# Designing an antibody Fv against a DUF4404 domain-containing protein

Target, from a Chthoniobacterales bacterium: MRSIRRTEARSPTTMIEDRIEVIESTLVQAQNIPGDRKAELLKLVAELRSEVRKLAETHRDEASSIASFAEVSAHEVSRSQKNTQLAETALHGLHLSVQGLEESHPVIVGIVNRFATALSNMGL

Starting Fv, numbered sequentially along each chain: VH: QVQLVQSGAEVKKPGASVKVSCKASGYTFTKYSINWVRQAPGQGLEWIGVINLALGRIWLDQKFKDRVTITVDKSTSTAYMELSSLRSEDTAVYYCARSRRGTYTMLYWGQGTLVTVSS VL: EIVLTQSPATLSLSPGERATLSCRASESVKLVDFNFLNWFQQKPGQPPKLLIHAASRLQSGVPSRFSGSGSGTDFTLTISSLEPEDFAVYFCQQLLISTSTFGGGTKVEIK

Every structure and every gain, loss or tie described here is computed rather than measured.

## Heavy R100F

Heavy R100, in CDR-H3, hydrogen-bonds to target Q99. Mutating it to phenylalanine is predicted to impair binding severely. The variant has no reliable placement on the target, so its contacts are unknown. Losing the hydrogen bond may matter in this setting.

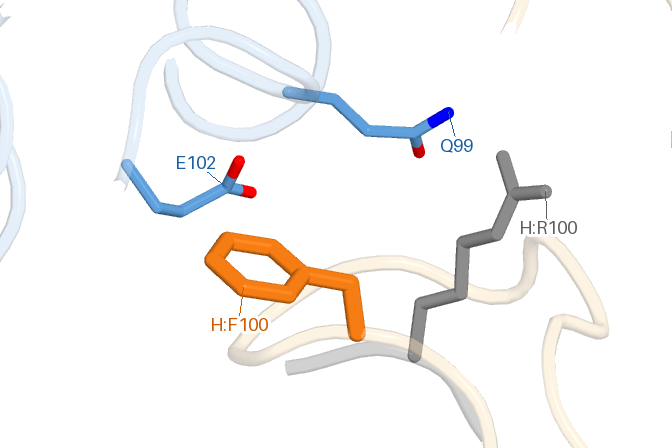
Heavy R100F near target Q99 and E102, with the old side chain gray, the new one orange and target residues blue. The close-ups each come from a single predicted structure, whose polar contacts are dashed; the discussion ignores those that don't recur across predictions.

## Heavy R57I and R101H

Heavy R57, in CDR-H2, rests against target L124 and hydrogen-bonds to its backbone, while heavy R101, in CDR-H3, grazes target N113. With isoleucine and histidine in their places, the design ranks far worse. No dependable complex emerges. Isoleucine cannot make arginine's side-chain bond, but either mutation could be responsible.

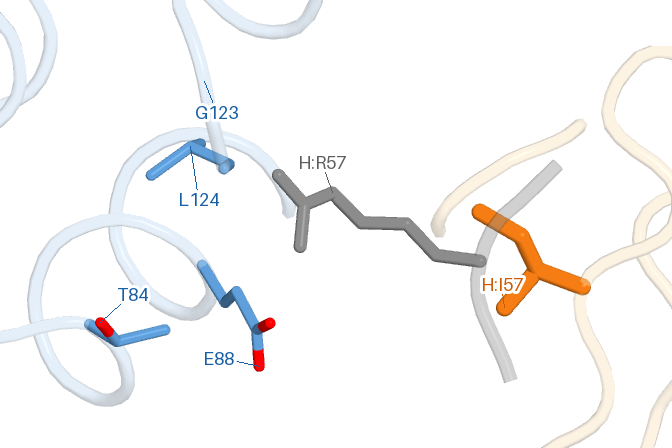
Heavy R57I with target T84, E88, G123 and L124.

## Light L95D

Light L95, in CDR-L3, only brushes target H92. Aspartate here outperforms the start in silico, and this becomes the working design.

Light D95 makes no steady contact itself. Elsewhere, light F34 reaches target G93, and light H53 and R57 replace heavy R100 as hydrogen-bond partners of target Q99. The benefit may therefore be indirect, through a shift in how the Fv sits.

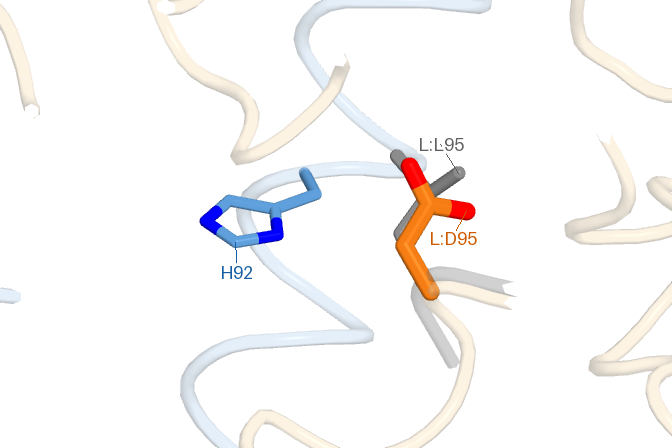
Light L95D beside target H92.

## Heavy T103S

Heavy T103, in CDR-H3, lies against target H92 and L96. Changing it to serine puts the design far behind in the prediction, with no trustworthy binding geometry. Serine keeps the hydroxyl but lacks the methyl group, suggesting that threonine's small branched shape matters here.

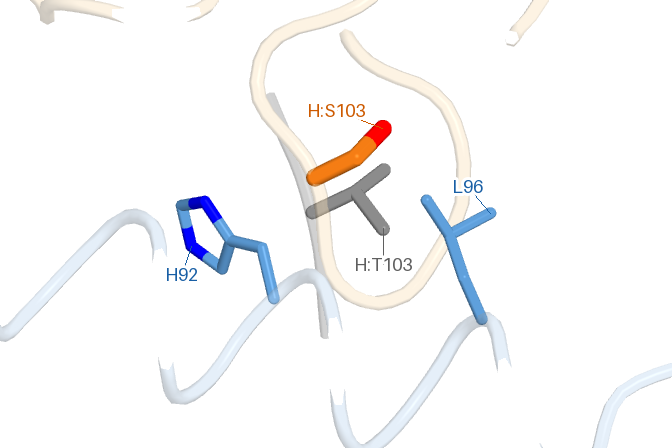
Heavy T103S with target H92 and L96.

## Heavy Y104L, light L96V and light I97P

Heavy Y104, in CDR-H3, hydrogen-bonds to target E88 and leans on target H92. In CDR-L3, the backbone of light L96 bonds to target T89, and light I97 skims target Q85. Replacing them with leucine, valine and proline, respectively, ranks far worse.

The complex is too uncertain to interpret. Leucine lacks tyrosine's hydroxyl and proline constrains the backbone, but these possible costs cannot be separated.

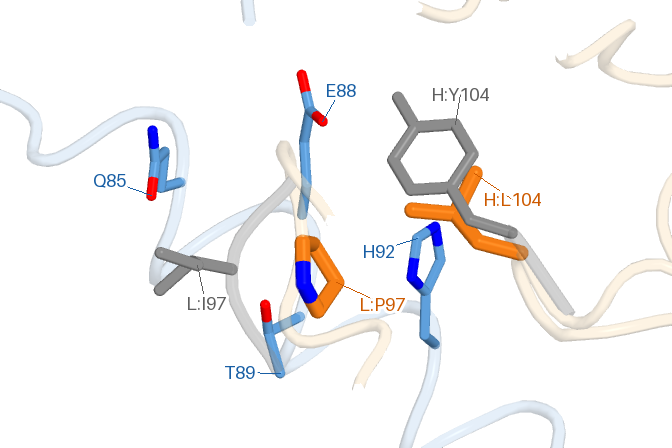
Heavy Y104L and light I97P, laid onto the earlier design's pose, with target Q85, E88, T89 and H92.

## Heavy G102S, heavy T103H and light D33Y

This design puts serine at heavy G102, which grazes target H92 and H95, and histidine at heavy T103, which contacts target H92 and L96. In CDR-L1, tyrosine replaces light D33, a hydrogen-bond partner of target S65. The combination underperforms in silico.

Light Y33 covers target S64, S65 and S68, but heavy S102 only brushes target E88 and heavy H103 finds no stable partner. Heavy R101 gains a salt bridge to target E88 as heavy R57, W59 and Y104 lose their bonds to it. That trade probably outweighs the added contacts.

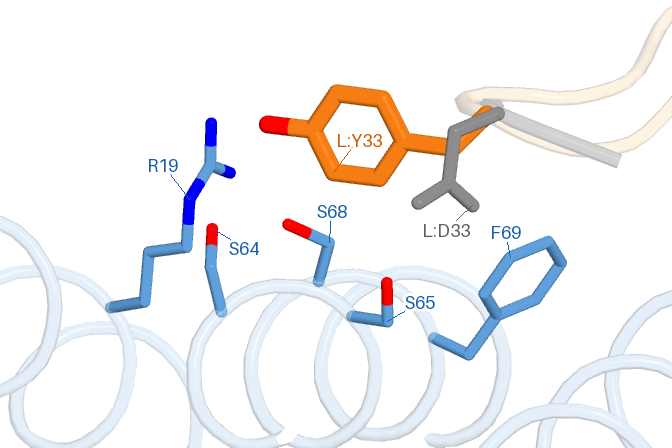
Light D33Y with target S64, S65, S68 and F69.

## Heavy R101Y and light I97L

Heavy R101, which has no steady target contact, becomes tyrosine, and light I97, just within reach of target Q85, becomes leucine. The pair is predicted to improve binding and is carried forward.

Heavy Y101 settles against target H95. Light L97 lies along target Q85, and its backbone hydrogen-bonds to target Q85 and T89, while light L96 loses its bond to the latter. Two underused positions now engage the target, which plausibly explains their joint gain.

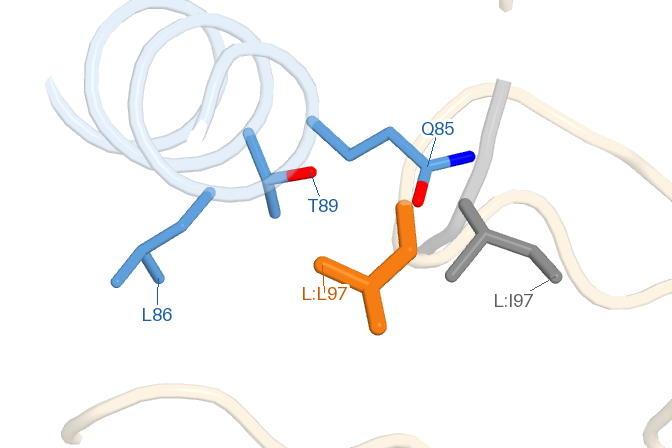
Light I97L with target Q85, L86 and T89.

## Heavy G102H and light S98M

Heavy G102 lightly touches target L91, H92 and H95, and light S98, in CDR-L3, hydrogen-bonds to target E88. With histidine and methionine, respectively, the design comes out far behind in the prediction.

Heavy H102 meets target H95, and light M98 touches target E88 without the hydrogen bond. Heavy T103 loses its packing with target L96, and heavy Y104 with target H92, hinting that CDR-H3 is displaced.

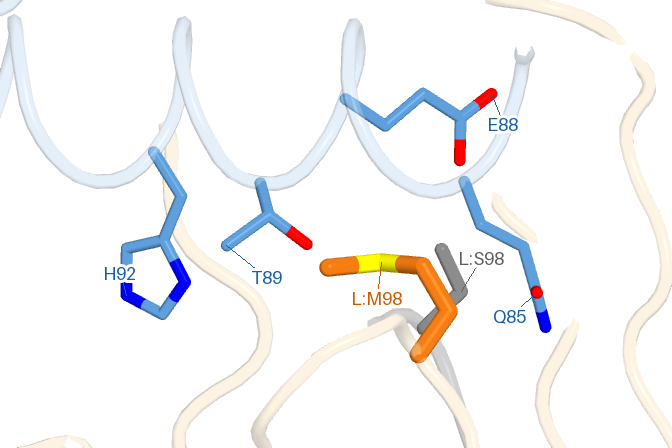
Light S98M with target Q85, E88, T89 and H92.

## Heavy L55N, heavy G102H and light S98M

The same two mutations are joined by asparagine at heavy L55, a CDR-H2 residue nestled against target E88 and S120. This too ranks far below the working design.

Heavy N55 only skims target E88 and L124. Heavy H102 bonds to target E88, and light M98 contacts target Q85 and E88. However, heavy W59 lets go of target E88 and heavy T103 of target L96, so the new contacts seem to displace better ones.

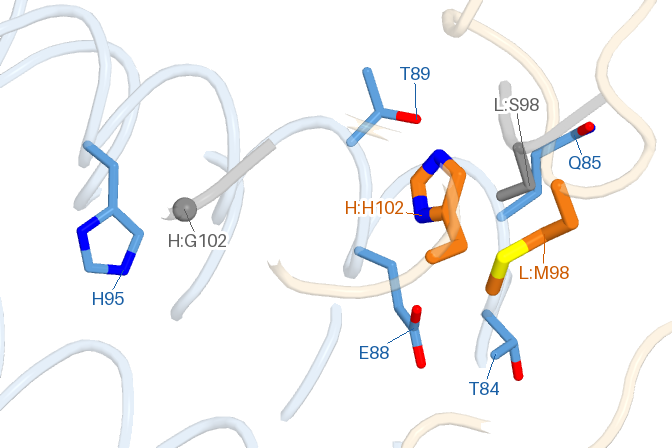
Light S98M and heavy G102H with target Q85, E88, T89 and H95.

## Heavy G102H

Histidine alone now replaces the glycine that brushes target L91, H92 and H95. It underperforms heavily in silico.

Heavy H102 presses on target E88, heavy T103 again loses target L96, and the bonds from heavy R57 to target L124 and light L97 to target Q85 disappear. The loop probably needs glycine's small size or flexibility. This mutation could account for both preceding losses, leaving light S98M unjudged.

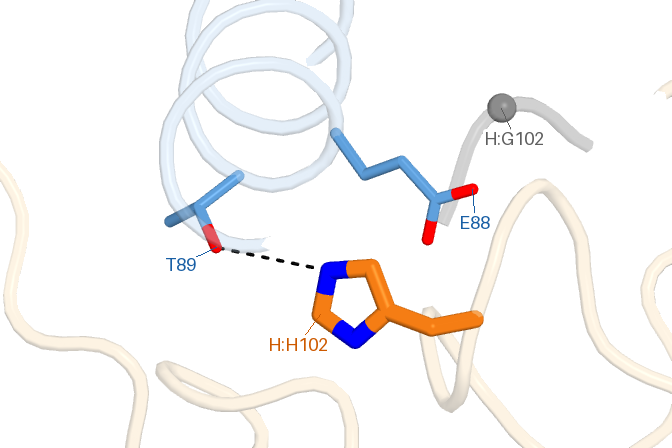
Heavy G102H near target E88 and T89, with the old binder laid onto the new pose.

## Heavy L55N and R100F

Asparagine replaces heavy L55, which contacts target E88 and S120, and phenylalanine replaces heavy R100, now only grazing target Q99. Predicted binding is sharply impaired. With no credible model of the complex, the loss cannot be assigned to either mutation.

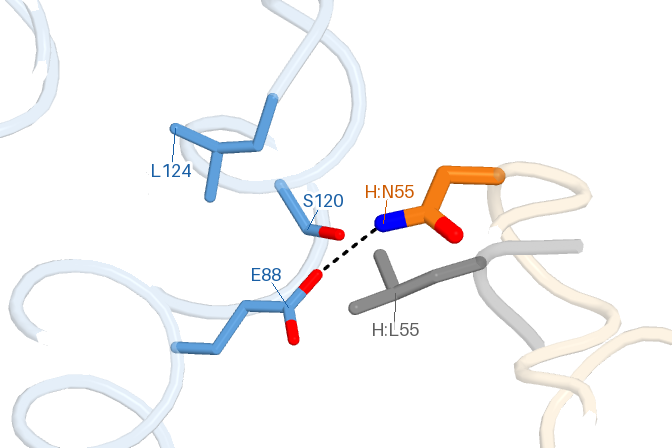
Heavy L55N with target E88, S120 and L124.

## Heavy L55N

Here the only change is asparagine for the leucine lying against target E88 and S120. The design ranks far worse.

Heavy N55 bonds to the backbone of target L124, while heavy R57 shifts to target G123. Heavy N52 gains a bond to target E88, but heavy W59 loses both its bond and its packing there. Leucine's nonpolar bulk apparently holds CDR-H2 in a better arrangement.

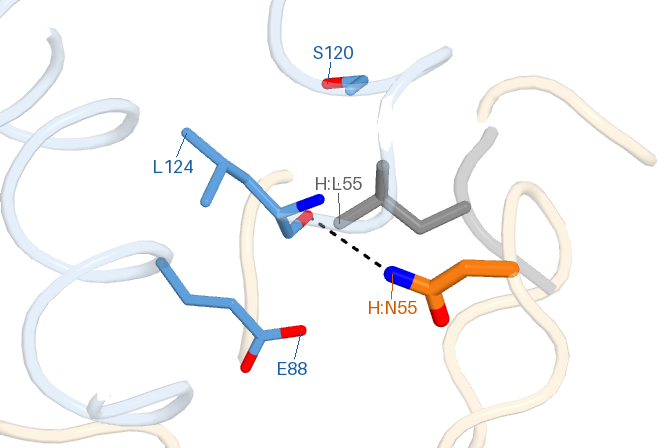
Heavy L55N alone, with target E88, S120 and L124.

## Heavy T103S and light L97F

Serine replaces heavy T103, which contacts target H92 and L96, and phenylalanine replaces light L97, which engages target Q85 and T89. The prediction puts this design far behind.

Light F97 keeps the backbone bonds and also reaches target L86. Heavy S103 has no lasting contact, and heavy Y104 loses its bond to target E88. Given its earlier result alone, serine is the likelier cause.

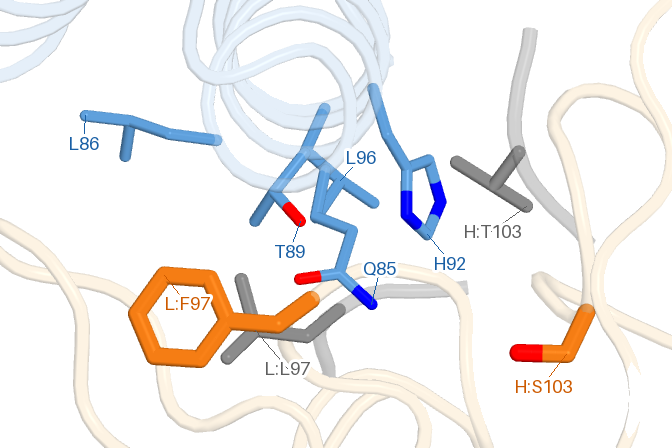
Light L97F and heavy T103S with target Q85, L86, T89, H92 and L96.

## Heavy R100F, light L96F and light S98M

Heavy R100 and light L96, which only brush target Q99 and T89 respectively, both become phenylalanine. Light S98, hydrogen-bonded to target E88, becomes methionine. The trio outperforms the working design in silico and replaces it.

Heavy F100 rests on target L96 and Q99, light F96 on target T89, and light M98 across target E88, T89 and H92. Heavy T103 and Y104 also gain contacts with target H95 and H92, respectively. Broader nonpolar packing is the likely benefit, though no single mutation can be credited. Heavy R100F featured in two large losses, so its effect appears to depend on the surrounding residues.

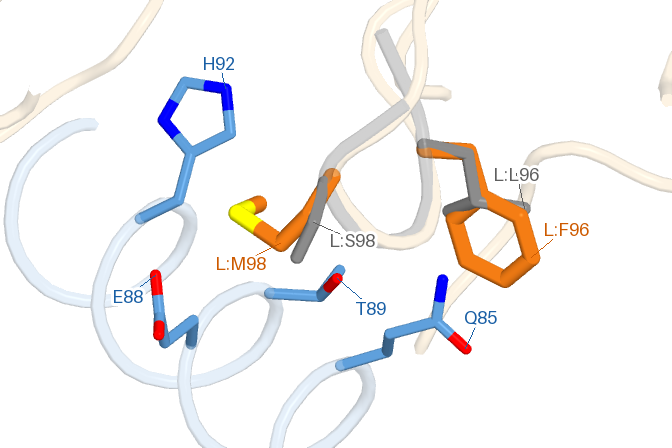
Light S98M and L96F with target Q85, E88, T89 and H92.

## Heavy G102D

Heavy G102, still lightly touching target L91, H92 and H95, becomes aspartate. This is predicted to impair binding greatly.

Heavy D102 contacts target H95, but light R57 loses its bond to the backbone of target Q99, and light D95 loses the packing it has acquired with target H92. As with histidine, a side chain here seems to disturb the wider fit.

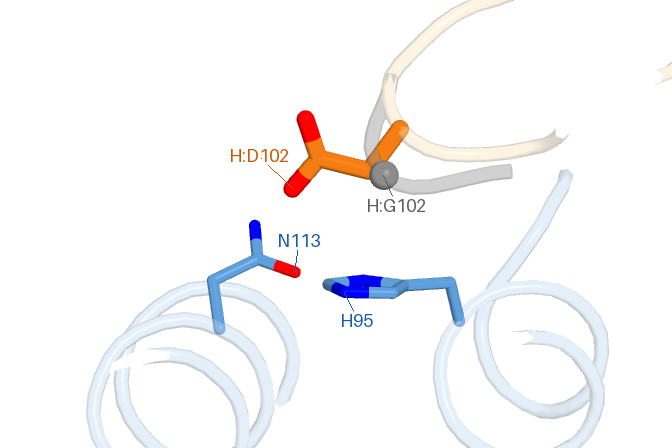
Heavy G102D with target H95 and N113.

## What the predictions favor against this target

The best design carries heavy R100F and R101Y with light L95D, L96F, I97L and S98M. It ranks far better than the start, with a confidently modelled interface.

Final design: VH: QVQLVQSGAEVKKPGASVKVSCKASGYTFTKYSINWVRQAPGQGLEWIGVINLALGRIWLDQKFKDRVTITVDKSTSTAYMELSSLRSEDTAVYYCARSFYGTYTMLYWGQGTLVTVSS VL: EIVLTQSPATLSLSPGERATLSCRASESVKLVDFNFLNWFQQKPGQPPKLLIHAASRLQSGVPSRFSGSGSGTDFTLTISSLEPEDFAVYFCQQDFLMTSTFGGGTKVEIK

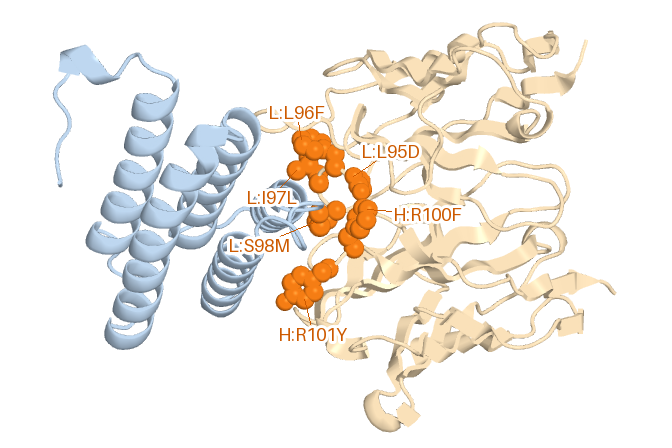
The final complex, with the target pale blue, the binder pale orange and side chains that differ from the start as orange spheres.

The predictions favor nonpolar and aromatic coverage of the target helix from Q85 to S97. Light L31, V32, F34 and F36 cover this helix and nearby target F69. Light F96, L97 and M98 extend the coverage around target T89, while heavy F100 and Y101 meet target L96 and H95. These five substitutions are supported only in combinations.

Polar groups suit specific sites. Target E88 takes a salt bridge from heavy R57 and hydrogen bonds from heavy W59 and Y104. Light D33 bonds to target S65, light D95 to target H92, and light R57 to the backbone of target L96 and Q99.

The predictions also favor keeping glycine at heavy 102, threonine at heavy 103 and leucine at heavy 55. Avoid enlarging the first, trimming the second or putting asparagine at the third, and be wary of new contacts that come at the cost of the network around target E88.